# A minibinder against a mismatch-specific DNA glycosylase

The target is a mismatch-specific DNA glycosylase from Pseudomonadota: MNRAHVLPDVLQTGLVTVFCGSAVGFTSARVGAYYAQGGNRFWAVLHEAGFTDRQLRPDEYPLVSGYGLGLTDLAKYEFGNDADLSTEAYQSSALRKKIERYRPRFLAFTAKTPARVFLREQFGATLAAGPEGYGLQPHAIAGTRLWVLPSTSGRAKTFWRPQPWRELAELHRAERERTTGT

The starting binder has 66 residues: MNKKEALDFFSGFYYDFMEDNGLEADEKTLKKKKAKFEKELDKIGDEFTDKQVIVIALTVLNELLK

Predicted starting complex, target first:
Amino acid sequence: MNRAHVLPDVLQTGLVTVFCGSAVGFTSARVGAYYAQGGNRFWAVLHEAGFTDRQLRPDEYPLVSGYGLGLTDLAKYEFGNDADLSTEAYQSSALRKKIERYRPRFLAFTAKTPARVFLREQFGATLAAGPEGYGLQPHAIAGTRLWVLPSTSGRAKTFWRPQPWRELAELHRAERERTTGT
Amino acid sequence: MNKKEALDFFSGFYYDFMEDNGLEADEKTLKKKKAKFEKELDKIGDEFTDKQVIVIALTVLNELLK
């Protein structure tokens, strides 16, 4: 029996950057929108870094595709604390297949935890410790470059580093200009 | 992976998890959580898949978010 996704993916061909987190938190699952927890700065950071031309509300998350952006998670069927998750919760192979299908320029993990899981399971690799773990990774999936971003969670304020977000935004915008030919 | 490899994985994973969640990492907390992690591994056996190790590690570490 297939369990229903907690949130649908925002994925299609032609996207430039796809963001991937671990699993949906309690608030996001309750309201049915990505990054909806109070204090999470994901939507503000997207605007401030230049991915979007205004700060989108969480319930507007389907609109990200118009900016060349996608959204997914490693765990599509479960939410909340990891203590409640089954051994099947994190589906790195399913994510890999989606990336092979849709072929965005970048797959960007929105925290170290999902990145460490994916890199271990798909490449046998170890994410670099400390700030060196953020940014571009040496691995790719069918030409899609992998990127690791600092968490936008309100809990992570002490360790906030805007530079990996800003750098990816510059690459995202450059790729959009190239592909739209304006 | 064997138990030694899993314990080494847990140590590295602990520091990244703490950073993602804005928690100050220290060796005393690592030692406590590593012991709990090992106890959970012992319930399974002597060899582990990557997924078993990752799920158990996250389960143990997520207790710090409560």

The site combines a basic stretch of the target, including K112, R116 and R120, with a neighbouring patch around T87 and Y90. The binder's first helix lies along the basic stretch, and its third reaches the neighbouring patch. Every structure and binding outcome here is computed, not measured. Each mutant is made from, and compared with, the best design so far, called the template.

## Around the third helix and the periphery

What does K to R at position 33, in the second helix, achieve? Binding is predicted to stay about the same. Neither side chain holds a steady contact with the target. Binder I54 picks up target Y90, to no apparent benefit, and the template stands.

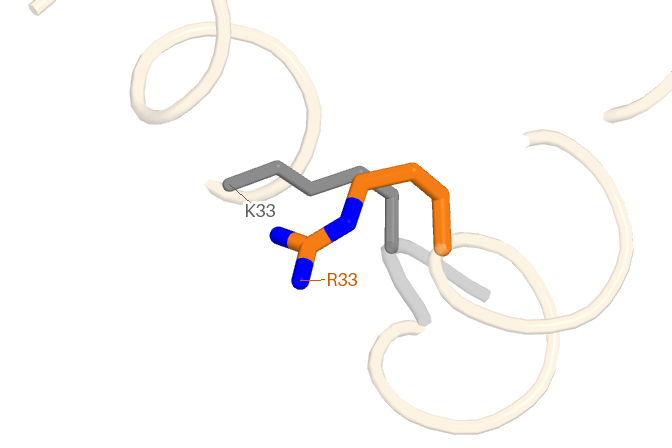
K to R at position 33, with no target residue near enough to draw; close-ups show the old side chain in gray, the new in orange and target residues in blue. These views use one predicted model apiece and draw its polar contacts as dashes; the text follows the consensus of the predictions, so the two can differ.

Does K to R at position 51, in the third helix, behave differently? It too is expected to make little difference, and is not kept. The lysine forms a salt bridge with target E121 and a hydrogen bond to the backbone of Y90. Arginine preserves both, leans on Y90 and bonds to the backbone of T87, so extra contacts need not mean a better design.

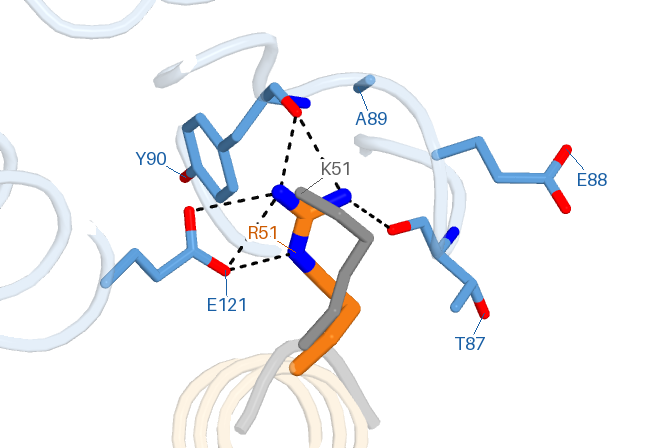
K to R at position 51, with target T87, Y90 and E121.

What about M to E at position 1? The complex is predicted to be about as stable as before, so methionine stays. It only grazes target R120, and the glutamate, despite its complementary charge, finds no lasting partner.

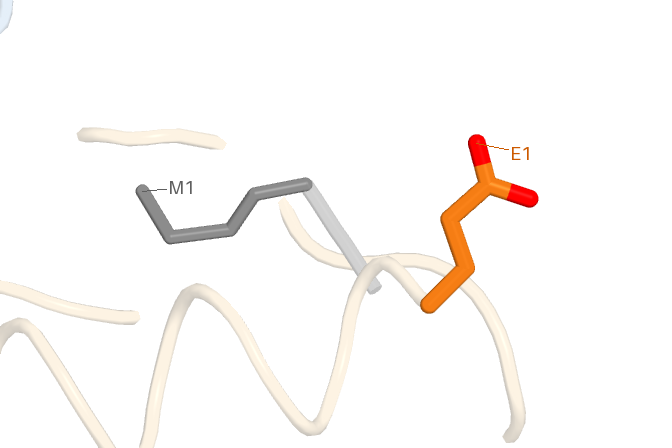
M to E at position 1, with the old binder laid onto the new pose and no target residue near enough to draw.

## Along the first helix

What happens with G to A at position 12 together with T to Q at position 59? The pair is predicted to improve binding, and this mutant becomes the template. Alanine brushes target R116 much as glycine does, and neither residue at 59 has a steady contact at this stage. Binder I54 gains Y90, but it also does so in neutral mutants. Alanine and glutamine favor helices more than the residues they replace, which may be the reason, though the credit cannot be divided.

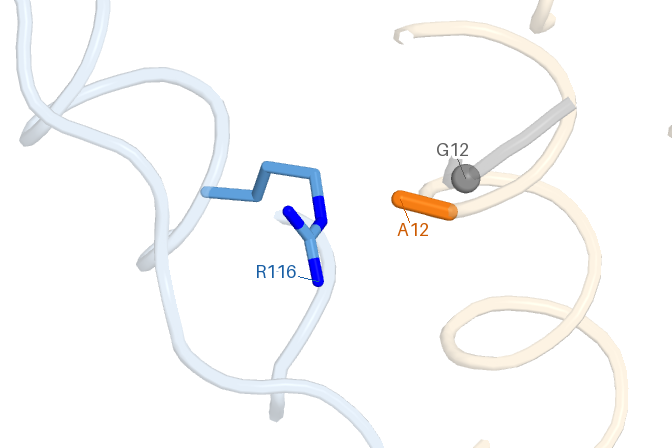
G to A at position 12, beside target R116.

How does F to Y at position 9 fare with A to I at position 12? Together they are expected to hurt, and both are dropped. F9 rests against target R116 and R120, whereas tyrosine retains only R116. Isoleucine merely skims R116, T126, L127 and A129. Binder D16 also loses its packing against R116, K51 its salt bridge to E121, and I54 its contact with Y90. The added bulk may shift the binder, but either replacement could be responsible.

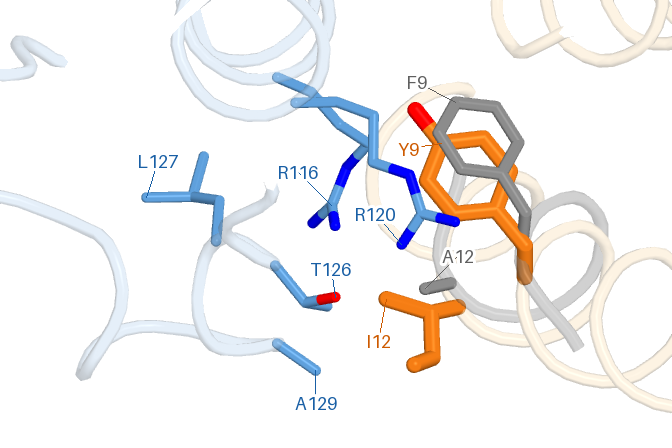
F to Y at position 9 and A to I at position 12, with target R116, R120, T126, L127 and A129.

And L to F at position 23, in the loop after this helix? This replacement is predicted to stabilize the complex and joins the template. Leucine makes glancing contact with target F159, and phenylalanine extends that to R155. An aromatic ring can suit both an arginine and another ring, although such light contacts offer only a tentative explanation.

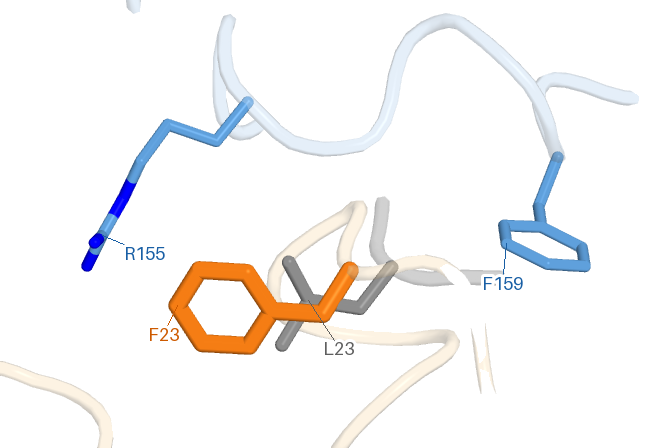
L to F at position 23, near target R155 and F159.

What follows from D to M at position 20? Methionine is predicted to impair binding, so aspartate stays. D20 hydrogen-bonds to target T113 and to the backbone of K112 and T113, while its own backbone bonds to S151. Methionine lies against target S22, A111 and T113 without those bonds, and binder E19 loses its hold on K112 and its packing against Y134. Nonpolar contact seems an incomplete substitute for this polar network.

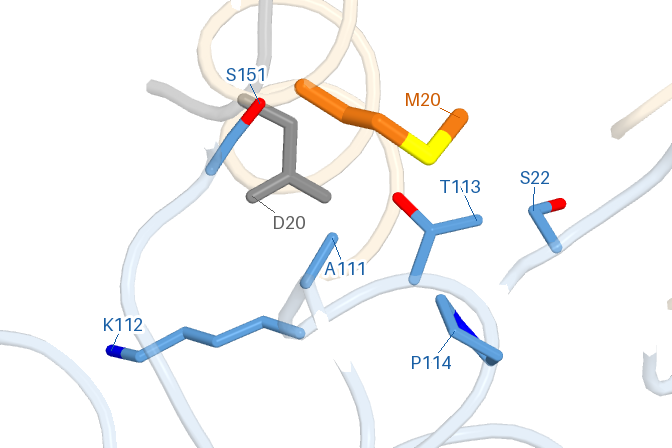
D to M at position 20, with target S22, A111, K112, T113 and S151.

## Across both contact helices

Does A to G at position 57, in the third helix, matter? It is expected neither to help nor to hurt, and the template is unchanged. Neither residue engages the target steadily, and the helix apparently tolerates a glycine here.

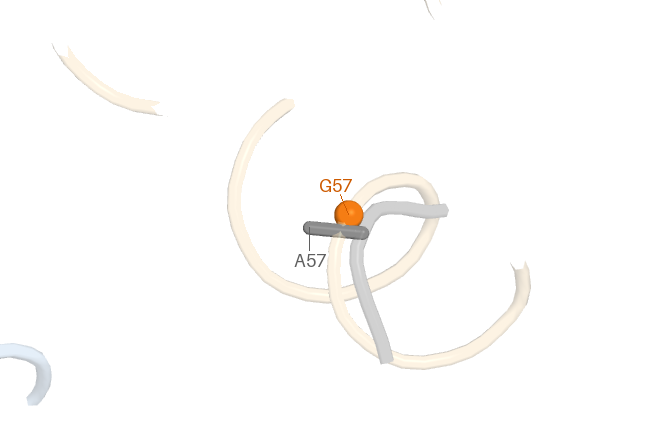
A to G at position 57, with no target residue near enough to draw.

What of F to D at position 9 combined with D to E at position 16? This mutant is predicted to destabilize the complex greatly and is set aside. D9 trades the ring's packing for salt bridges to target R116 and R120. E16 keeps the aspartate's contacts with K112 and R116, while binder A12 loses R116. Exposed salt bridges may be poor payment for a lost nonpolar surface, but the longer side chain at 16 could share the blame.

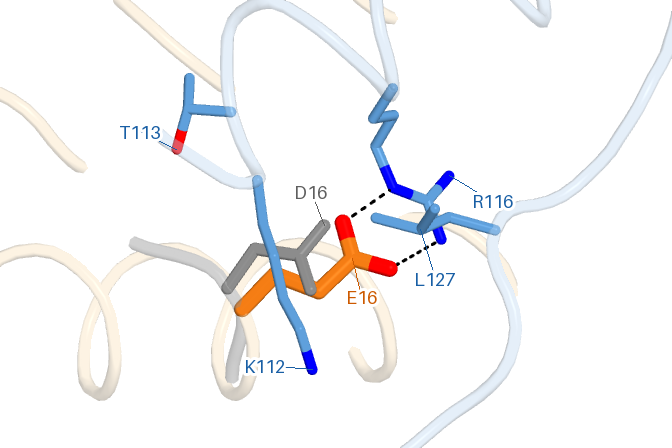
D to E at position 16, with target K112, T113, R116 and L127.

## The first helix and its adjoining loop

How does D to S at position 20 compare with the template? It is expected to hurt badly and is not adopted. Serine only brushes target A111, T113, R155 and A156, and the aspartate's hydrogen bonds vanish. Though polar, it is uncharged and probably too short to reach the same partners.

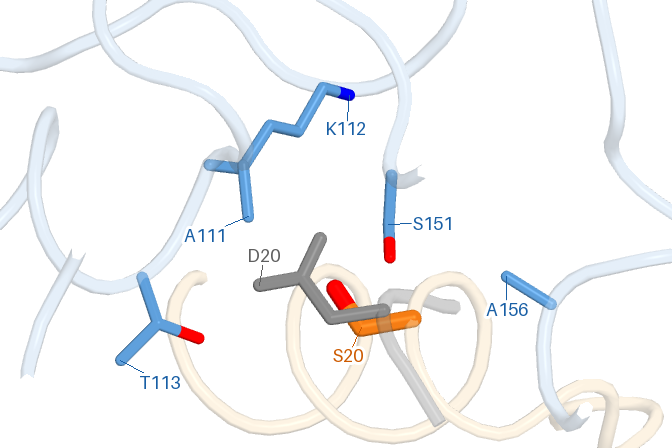
D to S at position 20, with target A111, K112, T113, S151 and A156.

What do N to W at position 21 and G to Y at position 22 do together? They are predicted to impair binding severely, and neither is kept. The original residues lightly touch target R155 and A156, with G22 also near F159. The mutant cannot be placed reliably on the target, so its contacts are unknown. Large rings may crowd this edge, or the turn out of the helix may need glycine's flexibility.

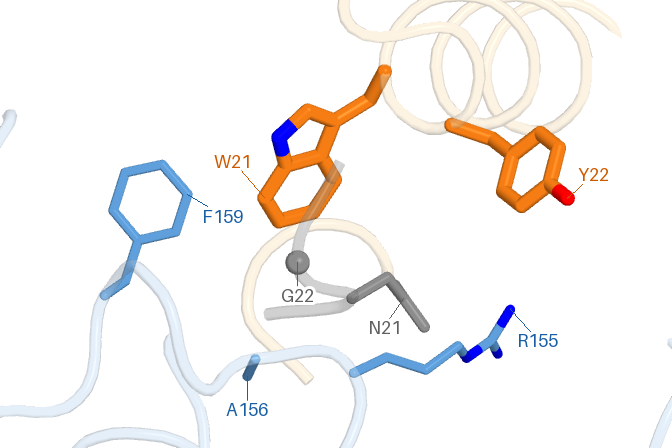
N to W at position 21 and G to Y at position 22, laid onto the template's pose near target R155, A156 and F159.

What about D to N at position 20? Despite the similar shape, asparagine is predicted to destabilize the complex sharply, and D20 remains. The hydrogen bond to target T113 survives, but the backbone bonds do not. Binder A12 also slips from R116, and F13 from V117. A charged carboxylate is likely the better acceptor for the target's backbone NH groups. Methionine may cost less than serine or asparagine because its packing partly compensates.

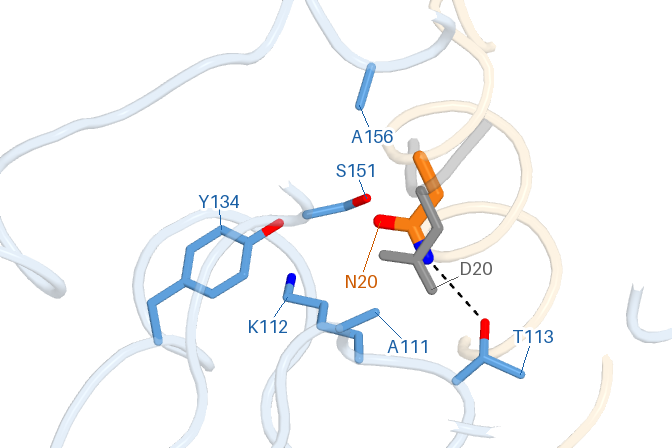
D to N at position 20, with target A111, K112, T113, Y134 and S151.

What is the effect of D to W at position 16? Tryptophan is expected to hurt greatly and is discarded. D16 sits against target K112 and R116, forming a salt bridge with the latter, whereas the mutant has no dependable binding pose. Bulk, lost charge or both could be at fault.

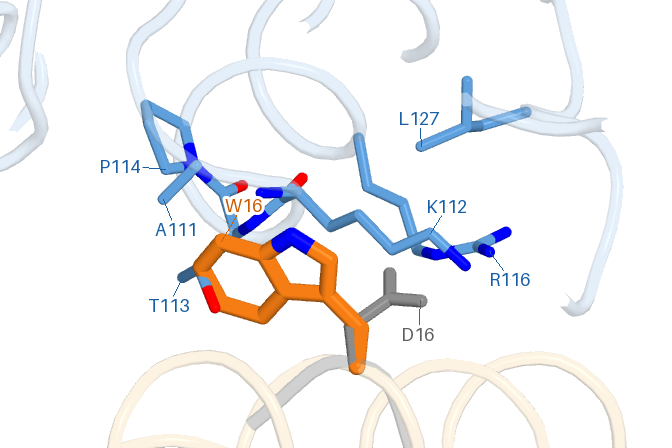
D to W at position 16, laid onto the template's pose beside target K112, T113 and R116.

And D to L at position 16? This too is predicted to impair binding heavily, leaving the template as it is. Again no trustworthy pose emerges. Leucine is much nearer aspartate in size, which suggests that the acidic group between target K112 and R116 matters, beyond any limit on space.

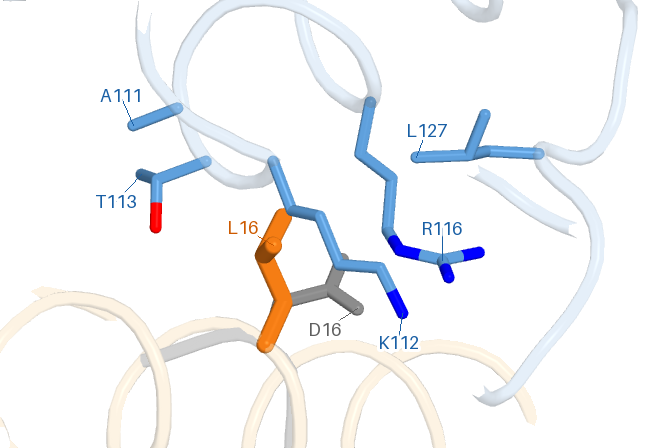
D to L at position 16, laid onto the template's pose beside target K112, T113 and R116.

How does A to W at position 12 turn out? It is predicted to destabilize the complex, so alanine is retained. In the present template A12 nestles against target R116, and tryptophan keeps that contact while adding T126. The contacts do not explain the setback, but both this and the isoleucine mutant fit a preference for a small side chain.

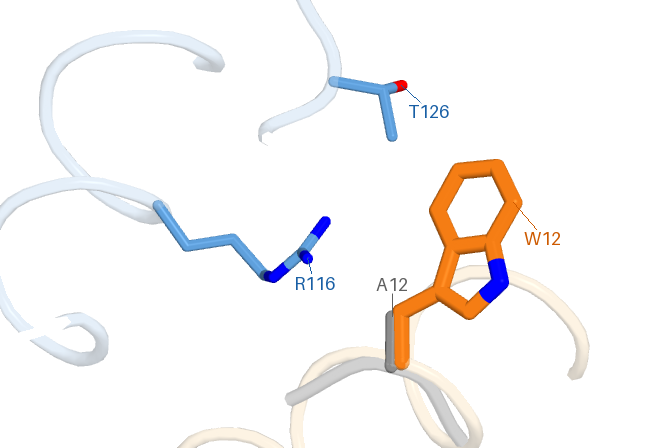
A to W at position 12, with target R116 and T126.

## The chain's end and the helix faces

Does K to Q at position 66, the binder's C-terminus, have any effect? It is expected to help and is carried forward. Neither residue has a steady target contact, so the interface offers no direct explanation. Shedding a positive charge might suit a basic site, but that is conjecture.

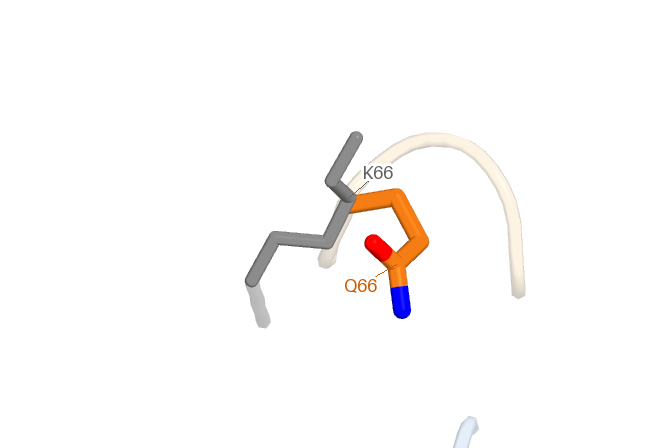
K to Q at position 66, with no target residue near enough to draw.

What comes of F to L at position 13? Leucine is predicted to improve binding greatly, giving a new template. It fits against the same target residues as phenylalanine: T113, R116 and V117. Around it, binder F9 gains V117 and D16 regains a salt bridge to K112. K51 now rests on Y90 instead of bonding to it, and both K51 and I54 let go of E121. The smaller side chain probably lets the first helix seat more snugly.

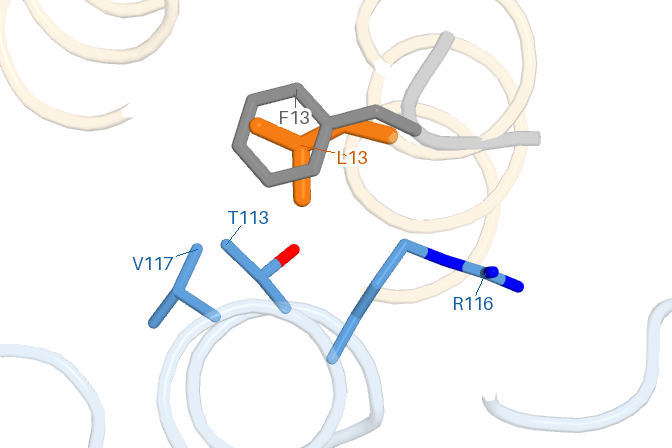
F to L at position 13, with target T113, R116 and V117.

What about V to T at position 55 with A to G at position 57? The pair is predicted to leave binding essentially unchanged and is not kept. Valine lies against target S86 and T87, threonine meets F79 instead, and position 57 still has no steady contact. Binder K51 and I54 recover E121 and L58 reaches target A23, while M1 loses R120, F9 loses V117 and L13 loses T113. These gains and losses seem to cancel.

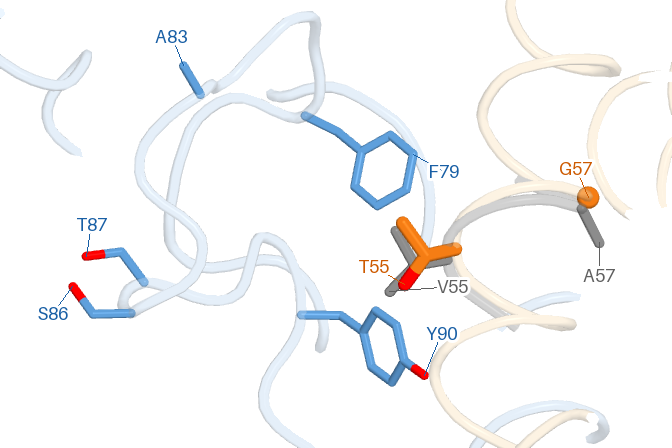
V to T at position 55 and A to G at position 57, with target F79, S86, T87 and Y90.

## What this target wants

The best design carries A12, L13, F23, Q59 and Q66: MNKKEALDFFSALYYDFMEDNGFEADEKTLKKKKAKFEKELDKIGDEFTDKQVIVIALQVLNELLQ

Its interface is modelled with confidence, and it is predicted to bind far better than the starting design.

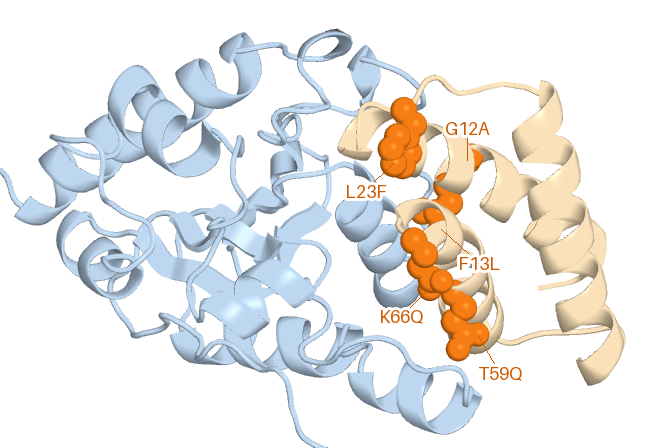
The final complex, with the target in pale blue, the binder in pale orange and side chains that differ from the start as orange spheres.

The predictions favor a first helix that pairs specific acidic residues with well-fitted nonpolar ones. Binder D20 supplies hydrogen bonds at target K112 and T113, and D16 bridges K112 and R116. Leucine is preferred to phenylalanine at 13, against T113, R116 and V117, as is phenylalanine to leucine at 23. A small residue at 12 and phenylalanine at 9 also appear suitable, though position 9 is only varied alongside other replacements.

In the final model, binder E19 and D50, both untested, add salt bridges to the target's basic residues. K51, I54, V55 and L58 cover the patch around target F79, T87 and Y90, and Q59 now hydrogen-bonds to S86 and the backbone of G80. This third helix tolerates the modest changes tried at 51, 55 and 57.

The predictions argue against removing the charge at 16 or 20, adding bulk at 12, or placing large rings at both 21 and 22. They also caution against choosing a replacement simply because it adds contacts or salt bridges.